The target was a YlbF family regulator from Erysipelotrichia, possibly a single domain of it.

Target sequence: MDKSVYVLAMELKQFLKEDCRLQLLDKLEIAMNQNAEVMALAYQKDIAVMEYSTTLNHFPNDAEVTVKARQQLFQKKKALDEHPLVRQYLSAYSEVRDLYFTISKILFGDLSFKMKEHP

Starting nanobody binder, numbered sequentially along the chain: QVQLVESGGGVVQPGRSLRLSCAASGSISVIDEMGWYRQAPGKQRELVASIIVLENKLNYADSVKGRFTISRDNSKNTMYLQMNSLKPEDTAVYYCYAETFGTFGFPRPGDNLYWGQGTQVTVSS

Predicted starting complex, target first:
């Protein structure tokens, strides 16, 4: 009995809600959002990303303004990433990356199969 | 947002070389990390090599150290994997990935992580 793409997507959503790696990631994200020091560091990193993105749109990669913006982003990202709570989040995030690759293959495979059956 | 296109796979004899390419295009998101995973039939996916862009820091799986070299062309948003001294154990589908910076908050896998479709590398005598 064939399942619709919608039904398969809902079953995947339920599976993800129960996955302990995703539950840990969600718990750590909540903890970070409640930590004023982390949120201040994240804000400073977000500003640096926006400034660096702006230089990439207007200047070559080796322009002095671009190099300076990249150096600022590096420093702000380092300060954020070295916070103990953020390190825990990033470790958990790295474990989930492989899971999301698997999810992409399942979804694309199922969609391709369904489309061939219903041309 | 970001689209990734791999090329350069093929069938080669043991001891030979291949060079994979991964071209990134699409939105103007800032790329934080790029790299390669591979998956052989019936095996778990494994990270092969990666570049942390801001640091130009290169990472390699132990199984490929000294044989594979990852590099990036800054002007073209293109990443390469030079695979030398290929072994039958290197046979797999190779996938490139890219991770962009989150623009407010923290990276989430569904929001900032992009994958290519894969390119087959087969090493057989």
């Amino acid at each position: 009995m064939d399942k619709s793409v919608y039904v398969l997507a809902m079953e995947l959503k339920q599976f993800l809600k129960e996955d302990c790696r995703l539950q840990l990631l969600d718990k750590l994200e909540i903890a970070m959002n409640q930590n004023a020091e982390v949120m201040a560091l994240a804000y400073q990193k977000d500003i640096a990303v926006m400034e660096y993105s702006t230089t990439l749109n207007h200047f070559p990669n080796d322009a002095e303004v671009t190099v300076k913006a990249r150096q600022q982003l590096f420093q702000k990202k380092k300060a954020l990433d070295e916070h103990p709570l953020v390190r825990q989040y990033l470790s958990a995030y790295s474990e989930v990356r492989d899971l999301y690759f698997t999810i992409s293959k399942i979804l694309f495979g199922d969609l391709s199969f369904k489309m061939k059956e219903h041309p | 947002q970001v689209q990734l296109v791999e090329s350069g796979g093929g069938v080669v004899q043991p001891g030979r070389s291949l060079r994979l390419s991964c071209a990134a295009s699409g939105s103007i998101s800032v790329i934080d990390e790029m790299g390669w995973y591979r998956q052989a039939p019936g095996k778990q996916r494994e990270l092969v090599a990666s570049i942390i862009v801001l640091e130009n820091k290169l990472n390699y799986a132990d199984s490929v150290k000294g044989r594979f070299t990852i590099s990036r062309d800054n002007s073209k948003n293109t990443m390469y994997l030079q695979m030398n001294s290929l072994k039958p154990e290197d046979t797999a589908v190779y996938y490139c990935y890219a991770e962009t910076f989150g623009t407010f908050g923290f990276p989430r896998p569904g929001d900032n992580l992009y994958w290519g479709q894969g390119t087959q590398v087969t090493v057989s005598s």

All structures and binding effects here were computed rather than measured, and may be mistaken.

With valine in place of Pro107 in CDR3, the binder was predicted to bind about as tightly as the starting design. Valine kept the backbone hydrogen bond to target Tyr89 but lost proline's packing against target Leu90 and Tyr93, suggesting that the ring contributed little. The starting design remained the running best.

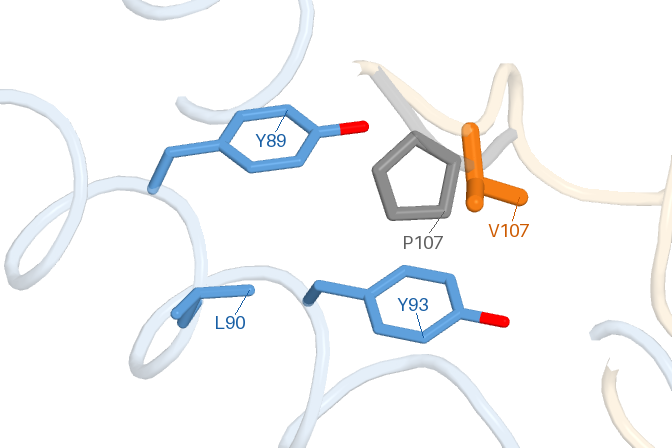
Valine in place of Pro107 near target Tyr89, Leu90 and Tyr93, with the old side chain gray, the new one orange and target residues blue. Throughout, dashed lines are the polar contacts of just the one model drawn; the description keeps to bonds found in a majority of the models.

Methionine in place of Pro109 left predicted affinity essentially unaltered. Proline had lain against target Leu25, Tyr93, Val96 and Tyr100; methionine kept the last two and reached Leu22. A flexible nonpolar chain apparently suited this hydrophobic patch equally well, but it was not carried forward.

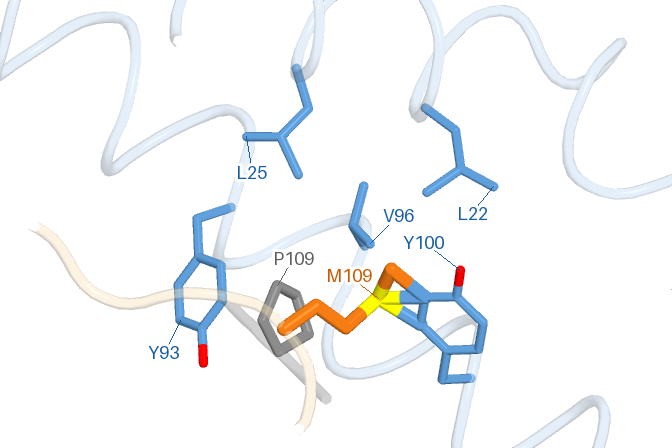
Methionine in place of Pro109, with target Leu22, Leu25, Tyr93, Val96 and Tyr100.

Incorporating valine in place of Phe106 in CDR3 boosted predicted affinity, giving a new running best. Phenylalanine had touched target Met32, Val38, Ala42, Leu80 and Tyr89, whereas valine touched only Met32 and Tyr89. Lost contacts do not explain a gain, though the ring may have been crowded between the target's helices.

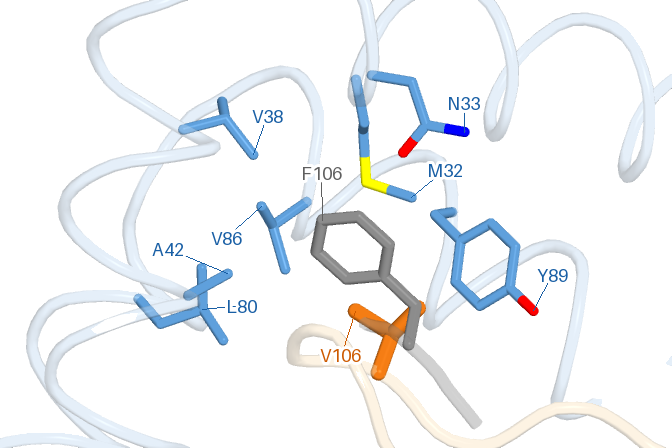
Valine in place of Phe106, with target Met32, Val38, Ala42, Leu80 and Tyr89.

With aspartates in place of Ser29 and Glu33, arginine in place of Leu54 and serine in place of Gly105, the binder was expected to bind far less tightly. No reliable binding arrangement emerged. In the running best, Glu33 formed a salt bridge with target Arg97, Leu54 rested on target Arg70, Leu73 and Phe74, and Gly105 made backbone hydrogen bonds to target Lys45 and Asp46. A shorter acid or a charge on that largely nonpolar patch might have hurt, but the four effects could not be separated.

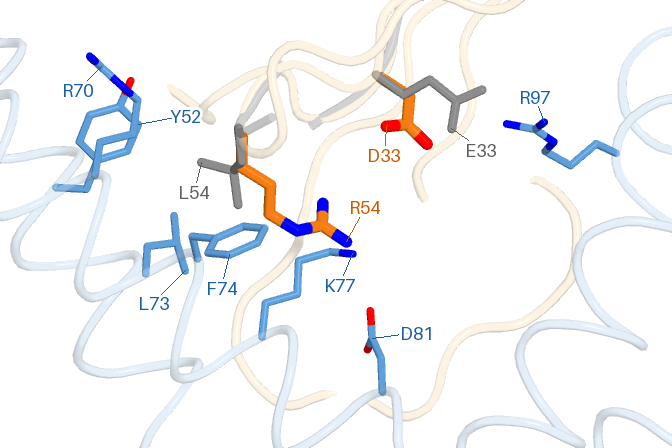
Arginine in place of Leu54 and aspartate in place of Glu33, laid onto the earlier design's pose, with target Arg70, Leu73, Phe74 and Arg97.

For leucine in place of Tyr97 and serine in place of Gly102, both in CDR3, computed affinity was compromised. Leucine grazed target Arg97 as tyrosine had, and serine kept the backbone hydrogen bond to target Lys45. The contacts offered no explanation, and the pair was dropped.

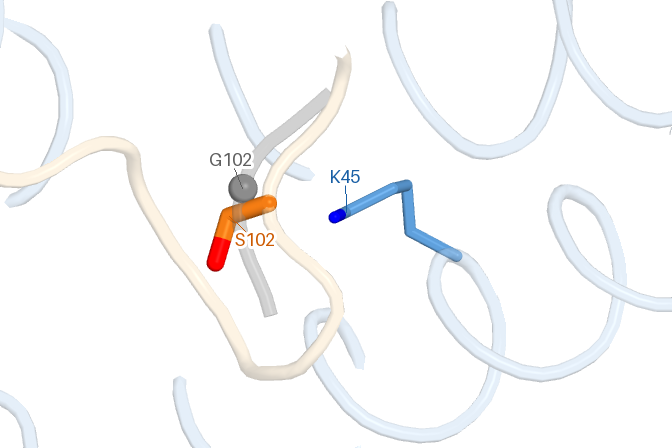
Serine in place of Gly102, with target Lys45.

Incorporating aspartate in place of Glu99, tryptophan in place of Phe101, methionine in place of Phe104 and aspartate in place of Gly105 greatly reduced predicted affinity. The binder shifted on the target. Its Phe101 had sat against target Val49, Leu73 and Lys77, but tryptophan lay against Leu80, Leu90 and Tyr93 instead. Binder Asp105 lost glycine's hydrogen bonds, while Asp99 still held target Tyr93 and Arg97. The larger ring, or an acid placed near target Asp46, may have displaced the loop.

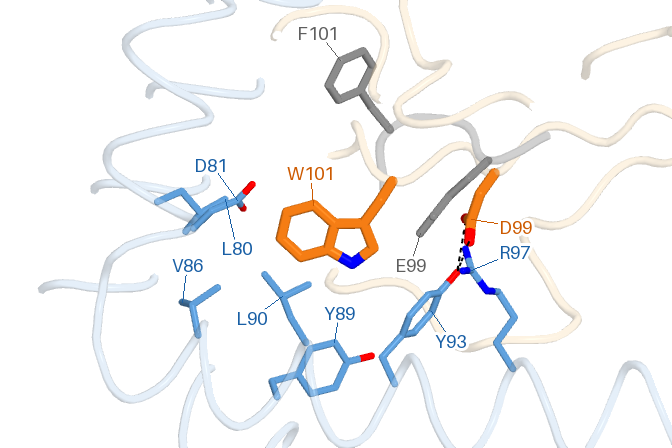
Tryptophan in place of Phe101 and aspartate in place of Glu99, with target Leu80, Leu90, Tyr93 and Arg97.

With glycine in place of Pro109 and isoleucine in place of Leu113, modelled binding was much weaker. Glycine made a backbone hydrogen bond to target Tyr89 but left proline's hydrophobic patch uncovered. Isoleucine only brushed target Arg97, where leucine had packed, and binder Glu99 lost its hold on target Tyr93. Poorer packing and a looser CDR3 were plausible causes.

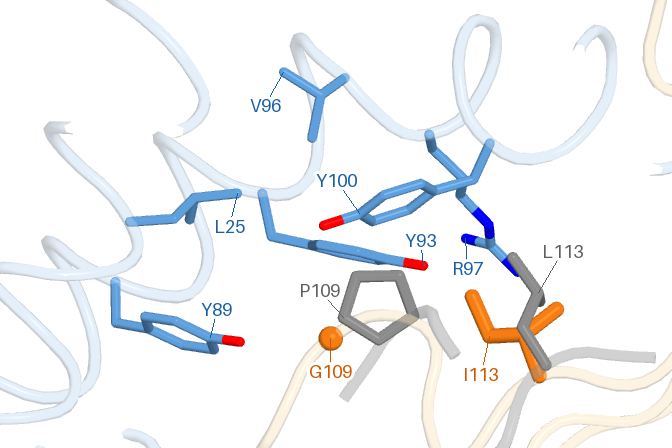
Glycine in place of Pro109 and isoleucine in place of Leu113, with target Leu25, Tyr93, Val96, Arg97 and Tyr100.

For isoleucine in place of Glu55 in CDR2, predicted affinity fell. Both residues touched target Phe74, but neighbouring binder Leu54 lost that ring, and two CDR3 backbone hydrogen bonds to target Lys45 and Asp46 disappeared. Isoleucine's branch close to the backbone may have disturbed how the binder sat.

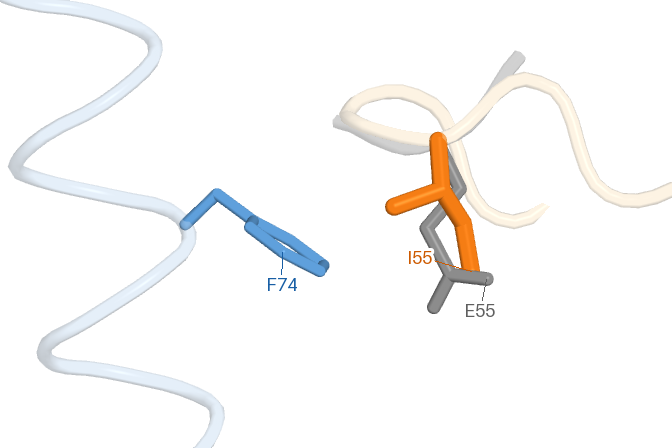
Isoleucine in place of Glu55, with target Phe74.

Incorporating glutamate in place of Tyr97, valine in place of Glu99 and tyrosines in place of Pro109 and Leu113 sharply reduced computed affinity. The tyrosines found contacts, including a hydrogen bond from binder position 109 to target Tyr100. However, the binder shifted, valine could not reproduce Glu99's bonds to target Tyr93 and Arg97, and binder Glu33 also lost its salt bridge to Arg97. Leaving that arginine without either acid probably contributed.

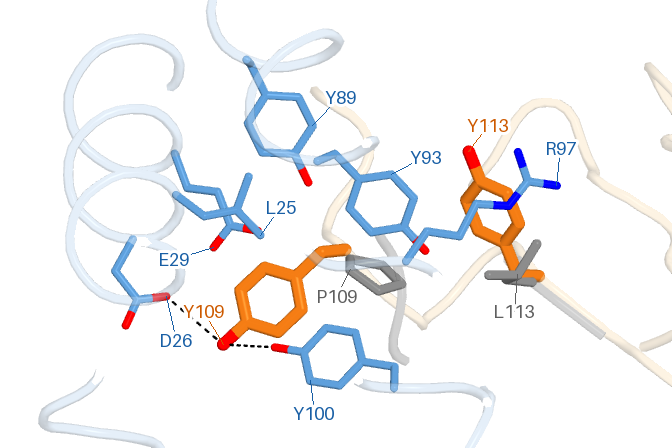
Tyrosines in place of Pro109 and Leu113, with target Leu25, Tyr89, Tyr93, Arg97 and Tyr100.

With tyrosine in place of Arg108 in CDR3, the binder was predicted to bind less tightly than the running best. Tyrosine still lay against target Glu29 but could not form arginine's salt bridge, so the charge pairing appeared to matter more than contact alone.

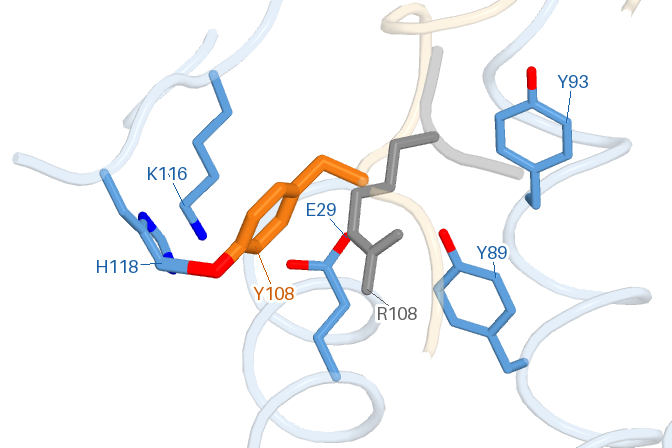
Tyrosine in place of Arg108, with target Glu29, Tyr89 and Tyr93.

For leucine in place of the binder's Phe101, expected affinity declined. Leucine reached the same target residues, Val49, Leu73 and Lys77, but binder Phe104 lost its backbone hydrogen bond to target Asp46. The broader, flat ring probably filled this site better and steadied the adjoining loop.

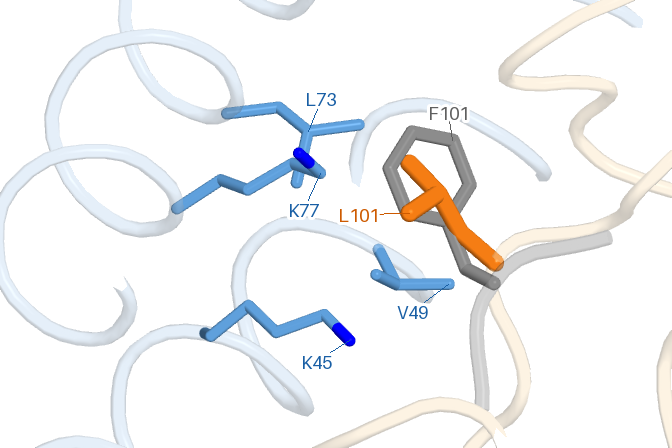
Leucine in place of Phe101, with target Lys45, Val49, Leu73 and Lys77.

Incorporating isoleucine in place of Val30, tyrosine in place of Asp32, proline in place of Glu33 and leucine in place of Arg108 greatly lowered predicted affinity. The complex could not be modelled with confidence. The last three replacements removed the charges that had paired with target Lys77, Arg97 and Glu29, respectively. That combined loss was a likely cause, although proline might also have distorted CDR1.

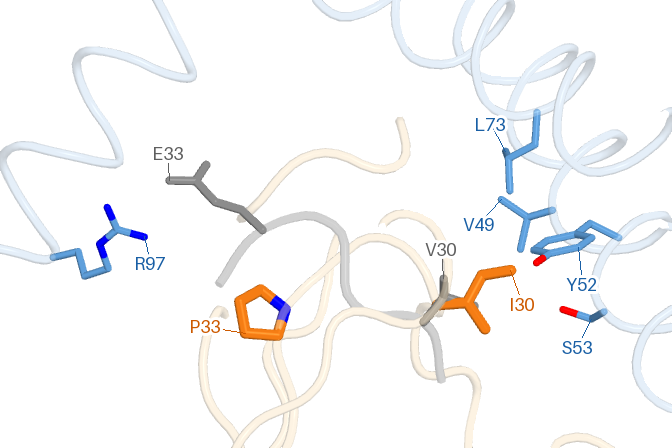
Isoleucine in place of Val30 and proline in place of Glu33, with target Val49, Tyr52, Ser53 and Arg97.

With tryptophan in place of Pro109, the binder was expected to hold the target less tightly. Of proline's partners, tryptophan kept only target Tyr100, and binder Arg108 lost its salt bridge to target Glu29. The patch that had accepted methionine seemed unable to seat a bulky, rigid double ring.

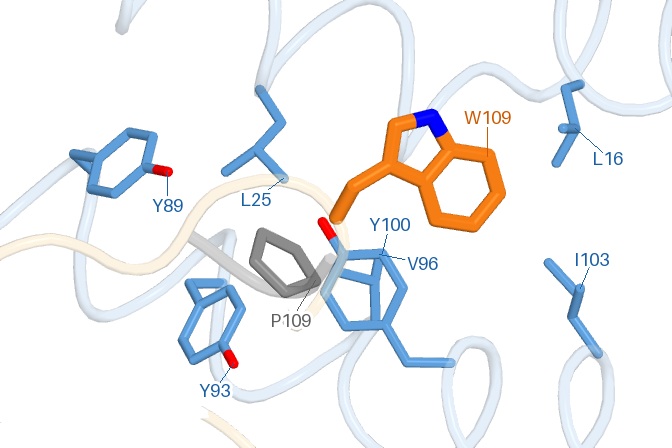
Tryptophan in place of Pro109, with target Leu25, Tyr93, Val96 and Tyr100.

For leucine in place of Val30 and isoleucine in place of Leu54, predicted affinity improved, and this became the running best. Isoleucine kept target Arg70, Leu73 and Phe74 and added Tyr52. Binder Leu30 only skimmed target Val49 and Ser53, where valine had packed on Tyr52 and Ser53, but binder Ser29 gained a hydrogen bond to Ser53 and contact with target Leu56. Either new set of contacts could have supplied the gain.

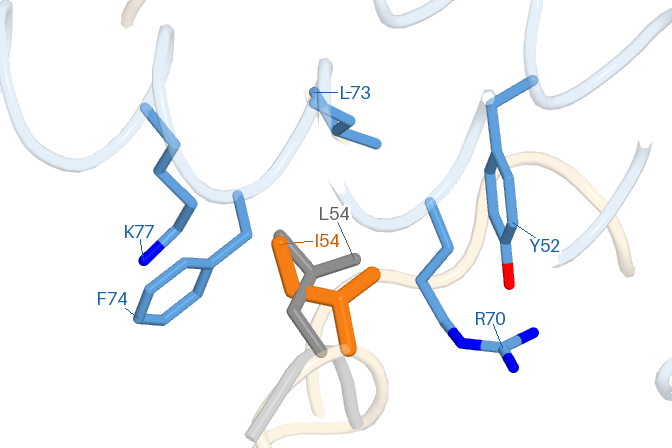
Isoleucine in place of Leu54, with target Tyr52, Arg70, Leu73 and Phe74.

Incorporating arginine in place of Ser29 and glycine in place of Leu30 reduced modelled affinity. Arginine touched target Ser53 but lost serine's hydrogen bond and its contact with target Leu56, while glycine offered no side chain to target Val49. CDR1 probably fitted this helix less closely as a result.

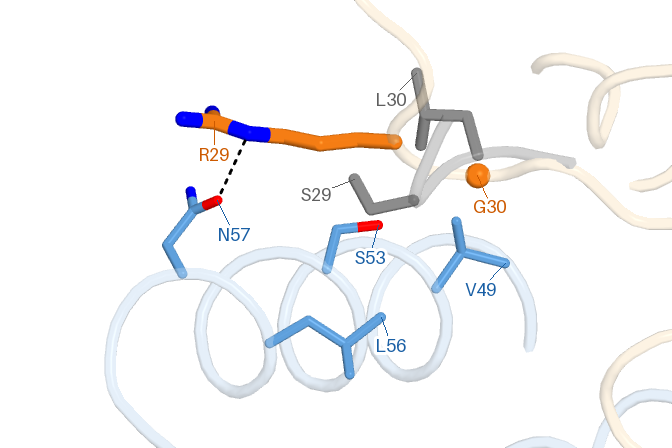
Arginine in place of Ser29 and glycine in place of Leu30, with target Val49, Ser53 and Leu56.

With leucine in place of Ile54 and phenylalanine in place of Val106, both starting residues, predicted binding weakened. Leucine gave up target Tyr52, while phenylalanine spread back over target Val38, Ala42 and Leu80 and reached Met39. The result agreed with the earlier preference for valine despite its smaller footprint, though this step did not isolate it.

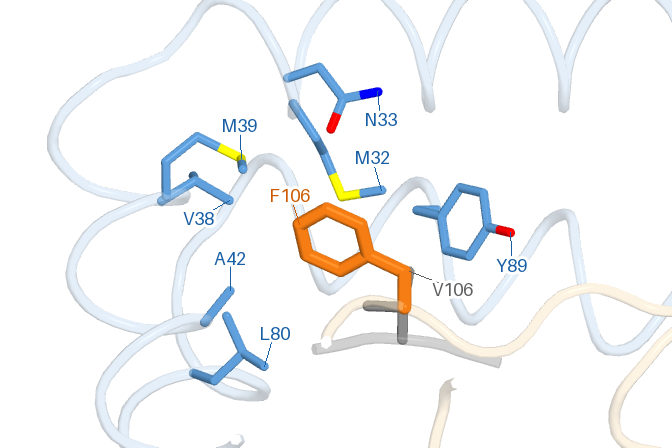
Phenylalanine in place of Val106, with target Met32, Val38, Met39, Ala42, Leu80 and Tyr89.

For valine in place of Leu30, leucines in place of Ile52 and Glu55, and phenylalanine in place of Tyr97, computed affinity improved, and all four were carried forward. Binder Val30 packed on target Val49, Tyr52 and Ser53, although Ser29 lost its contacts. Binder Leu55 traded glutamate's salt bridge with target Lys77 for packing against Phe74, Lys77 and Lys78, while binder Asp32 took over the bridge. Unlike isoleucine earlier, leucine may have had the shape to lie along the lysines' nonpolar stems. Binder Leu52 made no lasting contact, and Phe97 rested on target Arg97 as tyrosine had. New hydrogen bonds joined binder Tyr37 to target Arg97 and the backbone of binder Val53 to target Arg70. No single replacement could be credited.

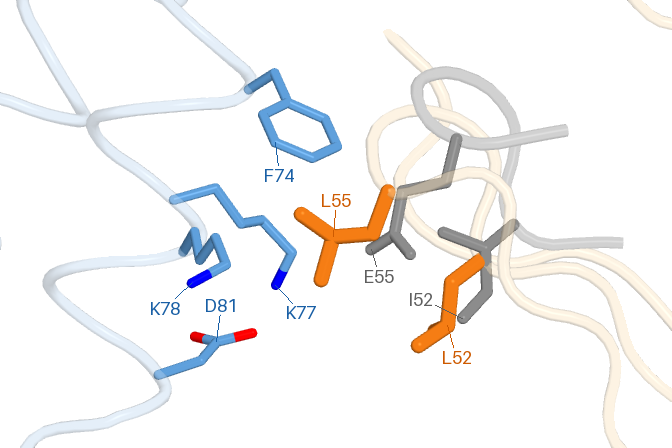
Leucines in place of Glu55 and Ile52, with target Phe74, Lys77 and Lys78.

Incorporating aspartate in place of the binder's Phe101 reduced predicted affinity. Aspartate formed a salt bridge with target Lys45, but it sat near the like charge of target Asp46 and abandoned Val49, Leu73 and Lys77. The ion pair apparently could not repay the repulsion and lost packing.

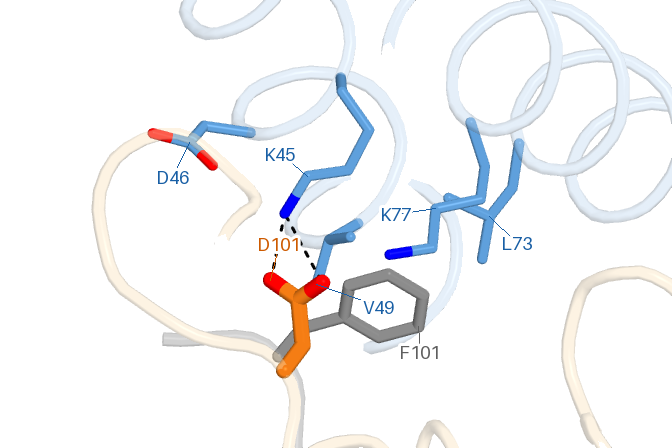
Aspartate in place of Phe101, with target Lys45, Asp46, Val49, Leu73 and Lys77.

The running best thus stood as the overall best, with a confidently modelled interface and far stronger predicted binding than the starting design. It differed from the start by Leu52, Ile54, Leu55, Phe97 and Val106.

Final sequence: QVQLVESGGGVVQPGRSLRLSCAASGSISVIDEMGWYRQAPGKQRELVASILVILNKLNYADSVKGRFTISRDNSKNTMYLQMNSLKPEDTAVYYCFAETFGTFGVPRPGDNLYWGQGTQVTVSS

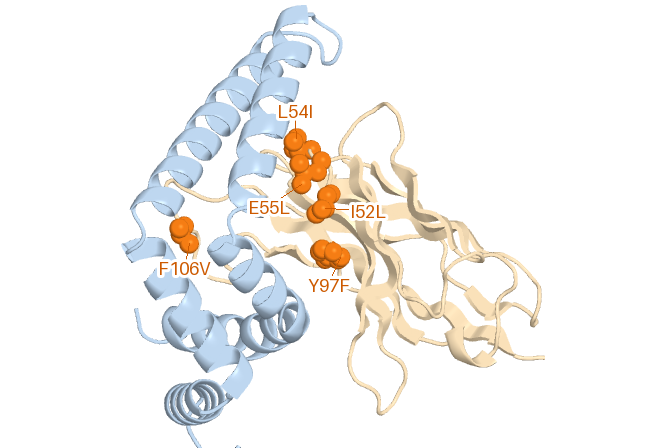
The final complex, with the target pale blue, the binder pale orange and side chains that differ from the start as orange spheres.

Taken together, the predictions favored nonpolar side chains of well-matched size. At binder position 101, phenylalanine suited target Val49, Leu73 and Lys77 better than leucine or aspartate. At 106, valine against target Met32 was preferred to phenylalanine. At 109, proline or methionine covered the patch around target Tyr100, whereas tryptophan fitted poorly. Binder Val30, Ile54 and Leu55 covered the surface from target Val49 and Tyr52 to Phe74 and Lys78, though their support came from combined replacements.

The predictions also favored keeping complementary charges: binder Glu33 and Glu99 for target Arg97, and binder Asp32 for target Lys77. Arginine outperformed tyrosine at binder position 108, although its bridge to target Glu29 was absent from the final model. Designs fared worse when they stripped away several such charges, put an acid near target Asp46, or replaced the glycines at binder positions 102 and 105 along with other residues, so these were the changes to avoid.